The target is an acetyltransferase from the Terrabacteria group.

Target sequence: MTNRFPAMNFEIITERLYLSMWEESDASWYRELVGERGVAKPTLETALKNVISLRERALESGISLLTIRRKDEGDIIGYCGLIIGRSTIEEPEIAYELFQRVHGNGYATEAASAIIEAAVATGRRRLWATVGSWNIASFRVLEKIGFIRHHSTWKENGEEVVWNMRDL

Starting minibinder: SSSDLLNMIDYRFPFSEEGQEIFEQLEKLPDDLKEKVLELFEKAKKSDKKEQKKLAKEFVEKHKDELTDKQKMEIKEFASDLAPK

Co-folded model of the target and the binder:
């Protein structure tokens, strides 16, 4: 498959954050982040495979999730970036997840705004975000970064998934 | 293999909660059934949405005694997410 877009920037600096490509050492904190979802943490081996797979797909597709590290504190607080998701390489999805300890400080909005700028720089004209209808906090971030609700689809279990969209 | 399954899911849903749920459910399958699921996904990747749903429905019915309800759901949903809209 020919990707007609240049690769996004994988190293991004914001006011408070460094966004960068995953390294194998990130598997450890990723396991902790998954644990906050209320599910069993993956084994270290599985988490390492996830990181390696993400890096391989980023080289192939030119888009990726990026780790988020705070400049002053030096800690990793989660990830934000672009994925194909349920959409396409042409109109990818923005996705983000942060540790609960840093919620409510505007970090998701700051990181996502930088990812939007990175998407614009590739020449993309539209981004999506799919969010379960239950996830109020994600909708608030999306509103702040200019996404609007577009339509819904439903999973087989009846869960409503809202497709949010932003023209770039 | 389990690595192939993870790579297929990570292509669309890297590090997502949804991707991890799909992987965890399908990783529990016996190895031979995992390979058949991978074959389904590879075929679905080359199909339009209508054909994807048909393939997934037929697969789940064929293997209904080997799959939990949750695994049936994950297979149907993921196979339908593989085509462009």

All structures and outcomes here are computed predictions, not measurements, and real binding may differ.

Q: What does the replacement D10N, in the binder's first helix, do?

A: It is predicted to improve binding greatly. Asp10 rests against the target's Ser53 and hydrogen-bonds to it. Asn10 does the same and adds a bond to target Asn50, perhaps because an amide can donate hydrogen bonds as well as accept them. Binder Asn7 also gains a bond to target Arg57. This mutant becomes the parent sequence.

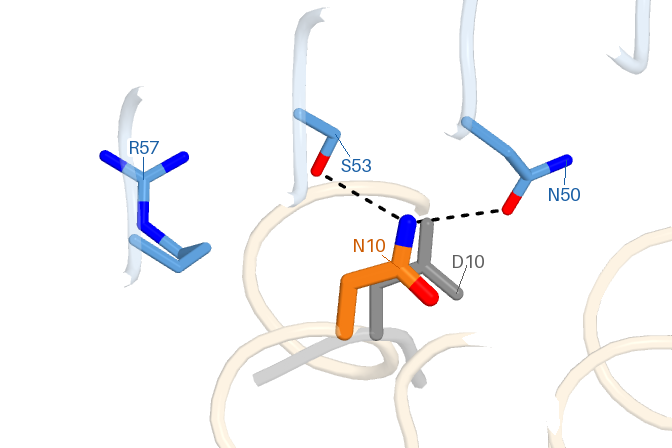
D10N, with the old side chain in gray, the new one in orange, and target Asn50, Ser53 and Arg57 in blue. Throughout, dashed lines are the polar contacts of just the one model drawn; a bond that most other predictions lack is treated as absent in the text.

Q: How does a mutant fare with S16G, in the loop after helix 1, and E18D, in helix 2?

A: The pair is predicted to be neutral. Binder position 16 only grazes the target as either serine or glycine. Asp18, though shorter than Glu18, keeps the salt bridge to target Arg86 and adds one to Lys155, without evident gain. The parent sequence stays as it is.

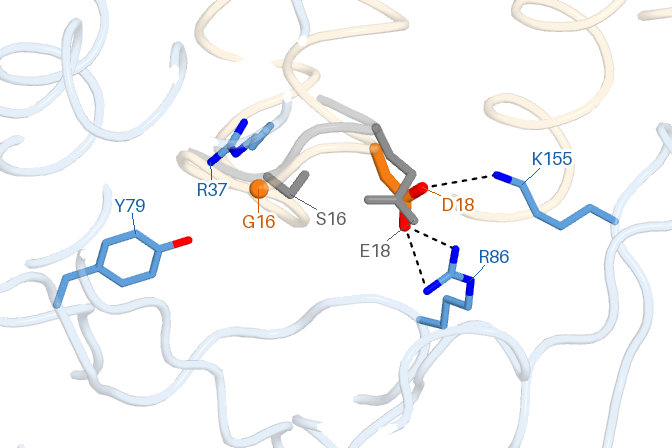
S16G and E18D with target Arg37, Tyr79, Arg86 and Lys155.

Q: What about K85N, at the binder's C-terminus?

A: This replacement is predicted to be harmless, but it brings no gain and is not kept. Neither Lys85 nor Asn85 makes a lasting contact with the target, which may be why the charge matters little.

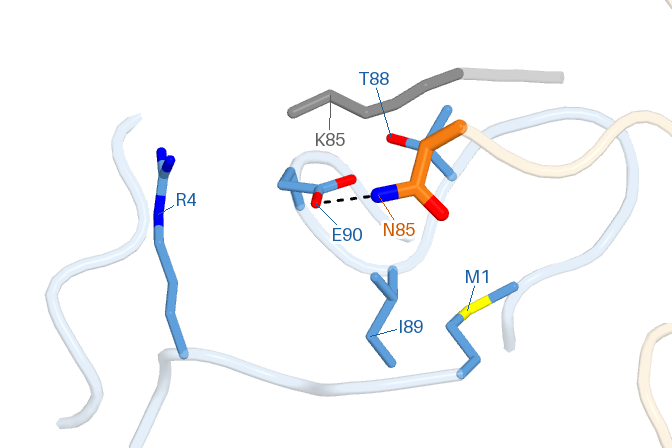
K85N with target Met1, Arg4, Thr88, Ile89 and Glu90.

Q: What happens when L6F and Y11F put two phenylalanines in helix 1?

A: Together they are predicted to diminish binding sharply, and both are dropped. Phe6 lies against target Lys49, Asn50 and Ser53, as Leu6 does, while Phe11 lacks the tyrosine's contact with target Glu60. Binder Asn10 also loses its hydrogen bonds to target Asn50 and Ser53. A bulky ring one helical turn away could displace it, but neither replacement is tested alone.

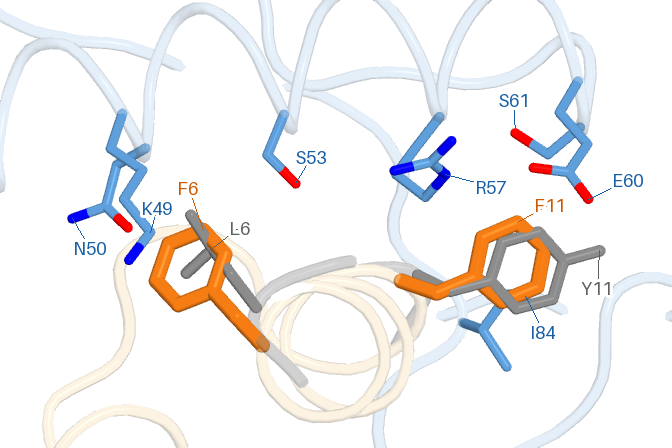
L6F and Y11F with target Lys49, Asn50, Ser53, Arg57, Glu60, Ser61 and Ile84.

Q: F15Q swaps an aromatic ring for an amide in the loop after helix 1. What is the effect?

A: The swap is predicted to be beneficial. Phe15 sits among target Trp22, Tyr30, Asn50, Val51, Leu54 and Leu65. Gln15 gives up Val51 but retains most of this packing, along with the backbone hydrogen bonds to target Tyr30 and Arg37, and it bonds to Asn50. Glutamine may suit a hydrophobic pocket with a polar edge. F15Q joins the parent sequence.

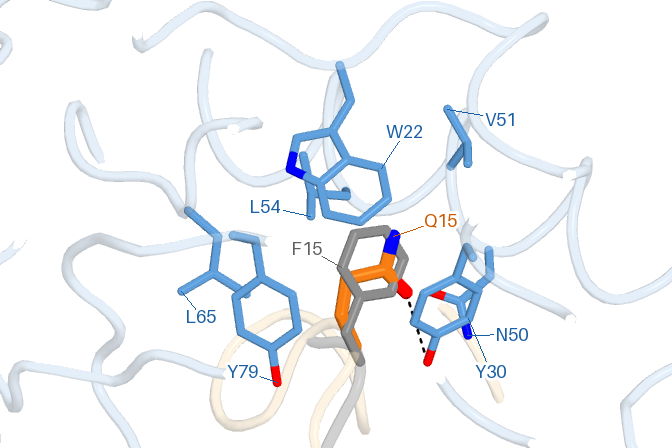
F15Q with target Trp22, Tyr30, Asn50, Val51, Leu54, Leu65 and Tyr79.

Q: How does the binder respond to E18V in helix 2?

A: This mutant is predicted to be severely damaging and is discarded. Glu18 forms a salt bridge with target Arg86, which valine cannot do. The mutant cannot be placed reliably on the target, so its contacts are unknown, but the earlier tolerance of aspartate suggests that the negative charge matters.

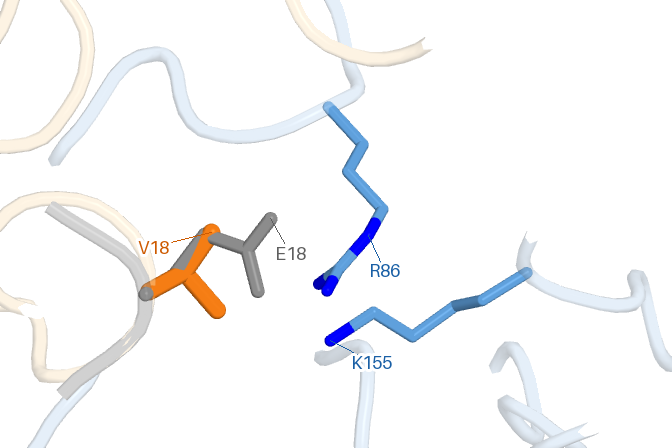
E18V, overlaid on the parent's pose, with target Arg86 and Lys155.

Q: What comes of L6V, a smaller side chain in helix 1?

A: Valine is predicted to be tolerated, with no real change, so Leu6 stays. Both residues lean on target Lys49 and Asn50. Binder Gln15 loses its hydrogen bond to target Asn50 at no apparent cost, so that bond may not explain the benefit of F15Q.

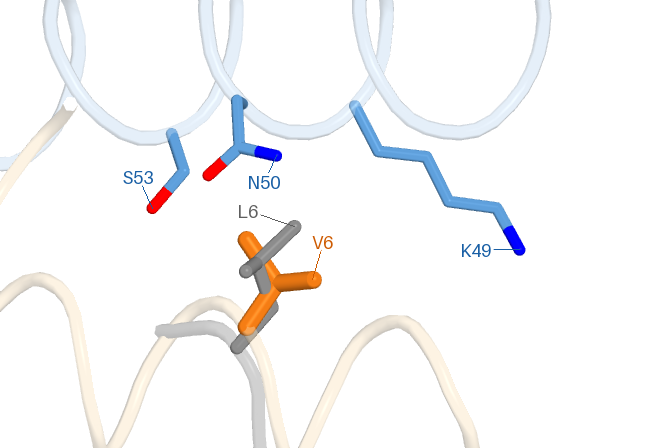
L6V with target Lys49, Asn50 and Ser53.

Q: What if the binder's loop takes P14Q along with the reversion Q15F?

A: The combination is predicted to be neutral and is not adopted. Gln14 keeps the proline's contacts with target Leu54 and Ile83, and adds hydrogen bonds to Ser64 and the backbone of Leu65. Phe15 regains target Val51 but lacks the bonds to Tyr30 and Asn50. Gains at position 14 may offset the reversion.

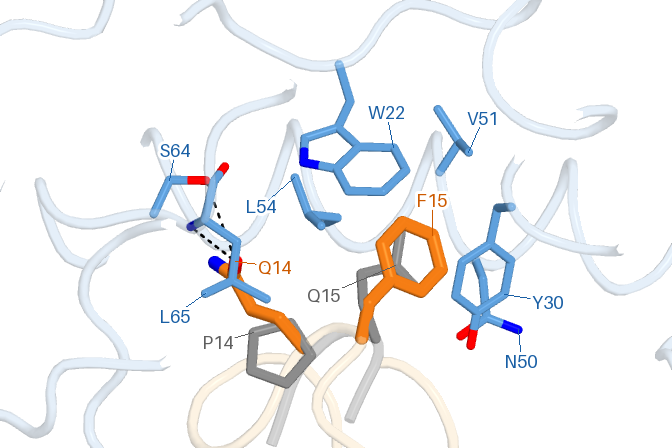
P14Q and Q15F with target Trp22, Tyr30, Asn50, Val51, Leu54, Ser64 and Leu65.

Q: K85R keeps the positive side chain at the C-terminus. How does it fare?

A: It is predicted to leave binding about the same. In the current parent, Lys85 touches target Thr88, whereas Arg85 finds no stable partner, so that contact seems to count for little. Lys85 is retained.

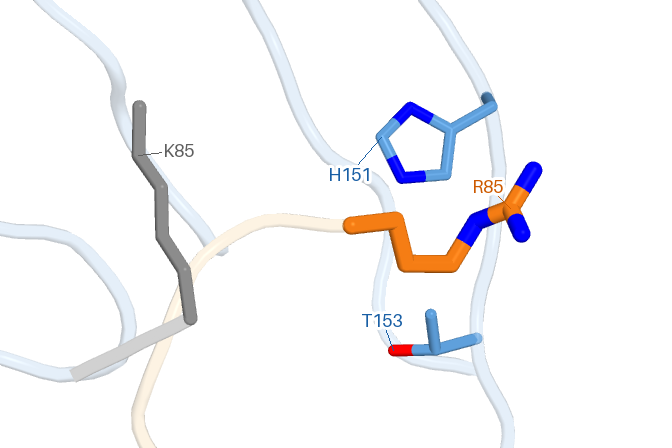
K85R, with the parent overlaid on the mutant's pose, and target His151 and Thr153.

Q: What does Y11M do in helix 1?

A: Methionine is predicted to be harmless, though no better, and the parent sequence is unchanged. Tyr11 rests on target Ile84, while Met11 merely brushes Ile84 and Arg57. The aromatic ring appears dispensable.

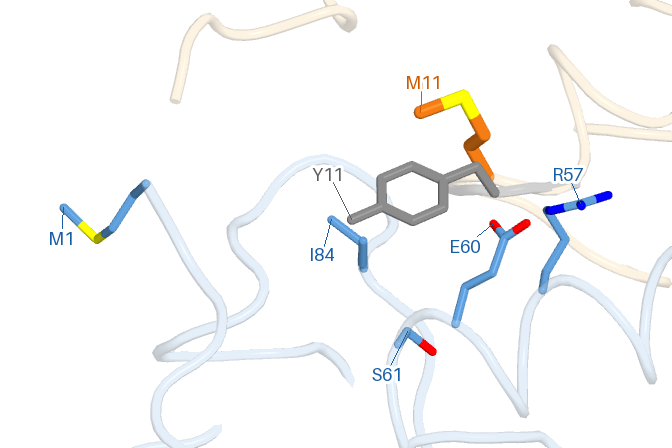
Y11M with target Met1, Arg57, Glu60, Ser61 and Ile84.

Q: What follows from combining Y11E in helix 1 with E77Q in helix 5?

A: This mutant is predicted to boost binding. Glu77 lies against target Lys155 but is close to the like charge of Glu156. Neutral Gln77 contacts both and hydrogen-bonds to the Glu156 backbone. Glu11 only skims target Arg57 and Ile84, and binder Gln15 loses its bond to target Asn50. Relief of charge repulsion is a plausible explanation, although the two effects cannot be separated. Both replacements enter the parent sequence.

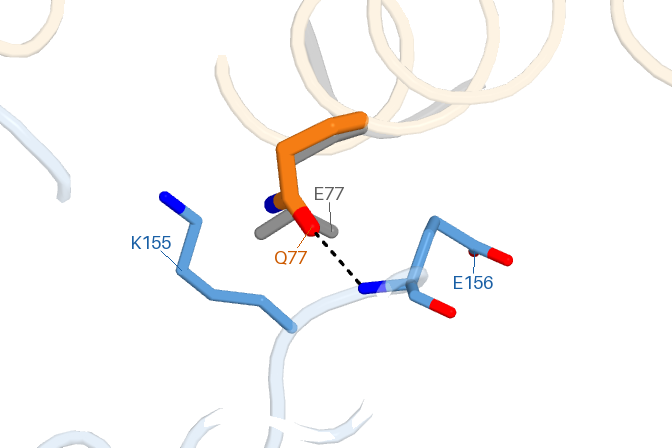
E77Q with target Lys155 and Glu156.

Q: How does F13R, in the loop after helix 1, turn out?

A: It is predicted to be highly deleterious, so Phe13 stays. The ring lies against target Gly85 and Arg86. Arginine would remove that aromatic surface and could bring a positive charge near Arg86, but this is an inference, since the mutant has no dependable modelled position on the target.

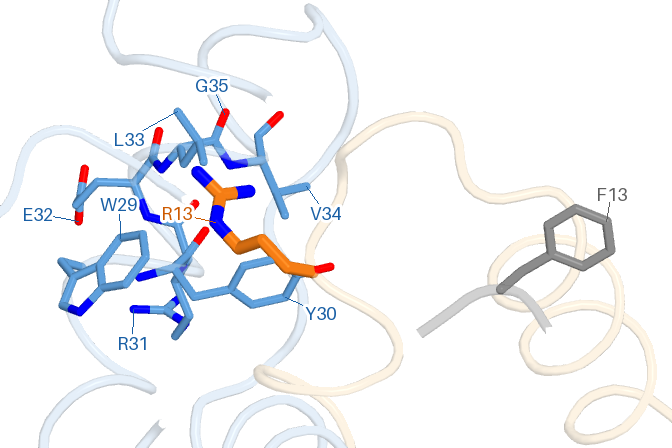
F13R, overlaid on the parent's pose, with target residues Trp29 through Gly35.

Q: What happens when L6F in helix 1 is paired with Q77I in helix 5?

A: The pair is predicted to impair binding markedly and is rejected. Ile77 still touches target Glu156 but loses the bond to its backbone and the contact with Lys155. Phe6 spreads onto target Ser53, while binder Asn10 loses its hold on that serine and binder Gln20 its bond to target Arg37. Both mutants containing Phe6 thus disturb Asn10, which suggests crowding without proving that it causes the decline.

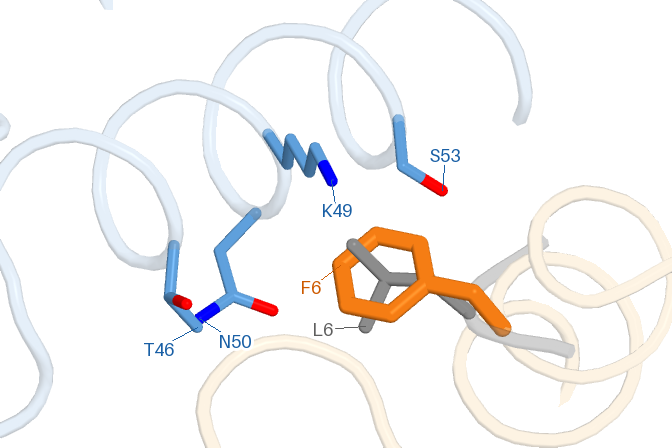
L6F with target Thr46, Lys49, Asn50 and Ser53.

Q: M73K and Q77K place two lysines in helix 5. What is the result?

A: They are predicted to be very harmful, and neither is kept. Met73 contacts target Asn157, and Gln77 engages target Lys155 and Glu156, but neither new lysine settles against the target. Binder Lys76 also loses touch with Glu156, and new hydrogen bonds from binder Gln15 and Gln20 do not compensate. Repulsion from target Lys155, or among the binder's clustered lysines, may outweigh any attraction to Glu156.

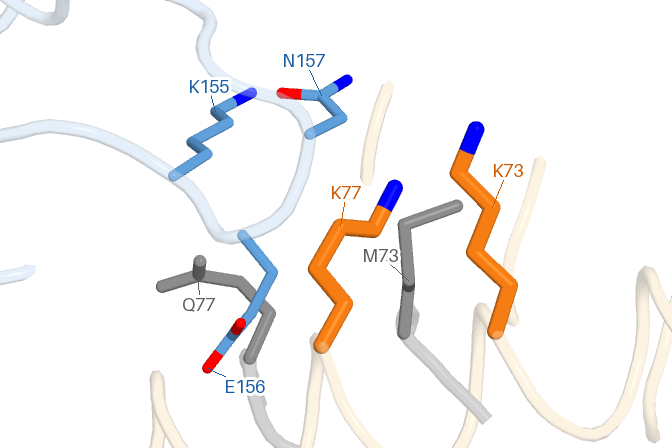
M73K and Q77K with target Lys155, Glu156 and Asn157.

Q: What do P14W and Q15H do in the loop after helix 1?

A: This mutant is predicted to diminish binding substantially and is set aside. Trp14 takes over the target pocket of Trp22, Tyr30, Asn50, Leu54 and Leu65, which Gln15 occupies in the parent. His15 instead lies against target Leu65, Tyr79 and Ile83, and its backbone bonds to Tyr79 in place of Tyr30. The pocket is still occupied, so the cost may come from rearranging the loop.

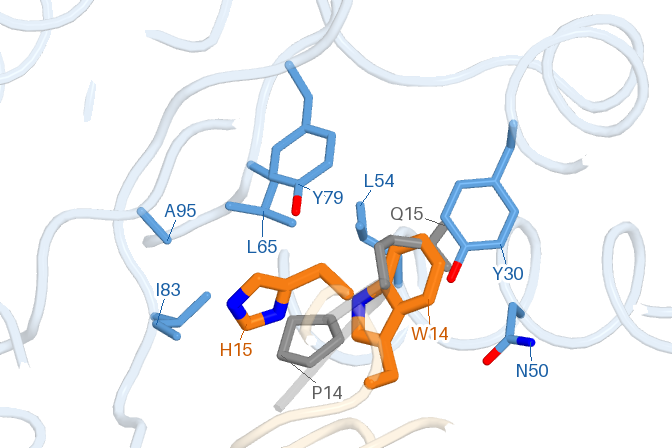
P14W and Q15H with target Tyr30, Asn50, Leu54, Leu65, Tyr79, Ile83 and Ala95.

The best design overall carries D10N, Y11E, F15Q and E77Q, which together are predicted to improve binding greatly over the start.

Final sequence: SSSDLLNMINERFPQSEEGQEIFEQLEKLPDDLKEKVLELFEKAKKSDKKEQKKLAKEFVEKHKDELTDKQKMEIKQFASDLAPK

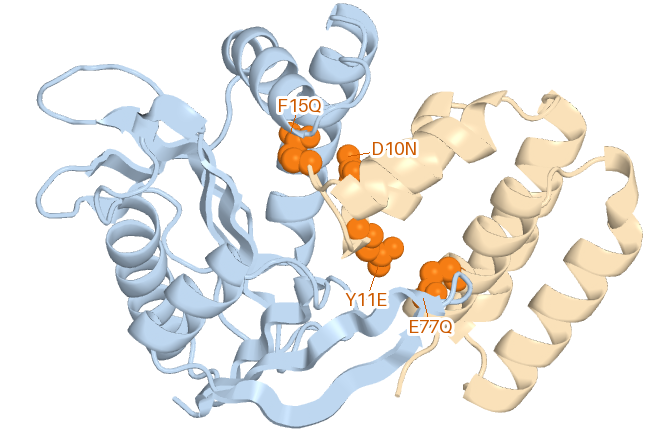
The whole final complex, with the target in pale blue, the binder in pale orange and the side chains that differ from the start as orange spheres.

In binder helix 1, the predictions favor amides at positions 7 and 10 that hydrogen-bond to target Asn50, Ser53 and Arg57, with a modest aliphatic residue, leucine or valine, at position 6. Arg12, never varied, bonds to the target backbone at Gly85 and Ser87. In the following loop, they favor Phe13 against target Gly85 and Arg86, then Pro14, and Gln15 in the pocket lined by target Trp22, Tyr30, Leu54 and Leu65. Binder position 18 does best with an acid facing target Arg86, and helix 5 with uncharged Met73 and Gln77 along target Lys155 to Asn157. Binder positions 11, 16 and 85 appear permissive.

The predictions argue against arginine at binder position 13 and against losing the acid at 18. On the less direct evidence of paired replacements, they also disfavor phenylalanine at 6, tryptophan at 14 with histidine at 15, lysines at 73 and 77, and isoleucine or glutamate at 77.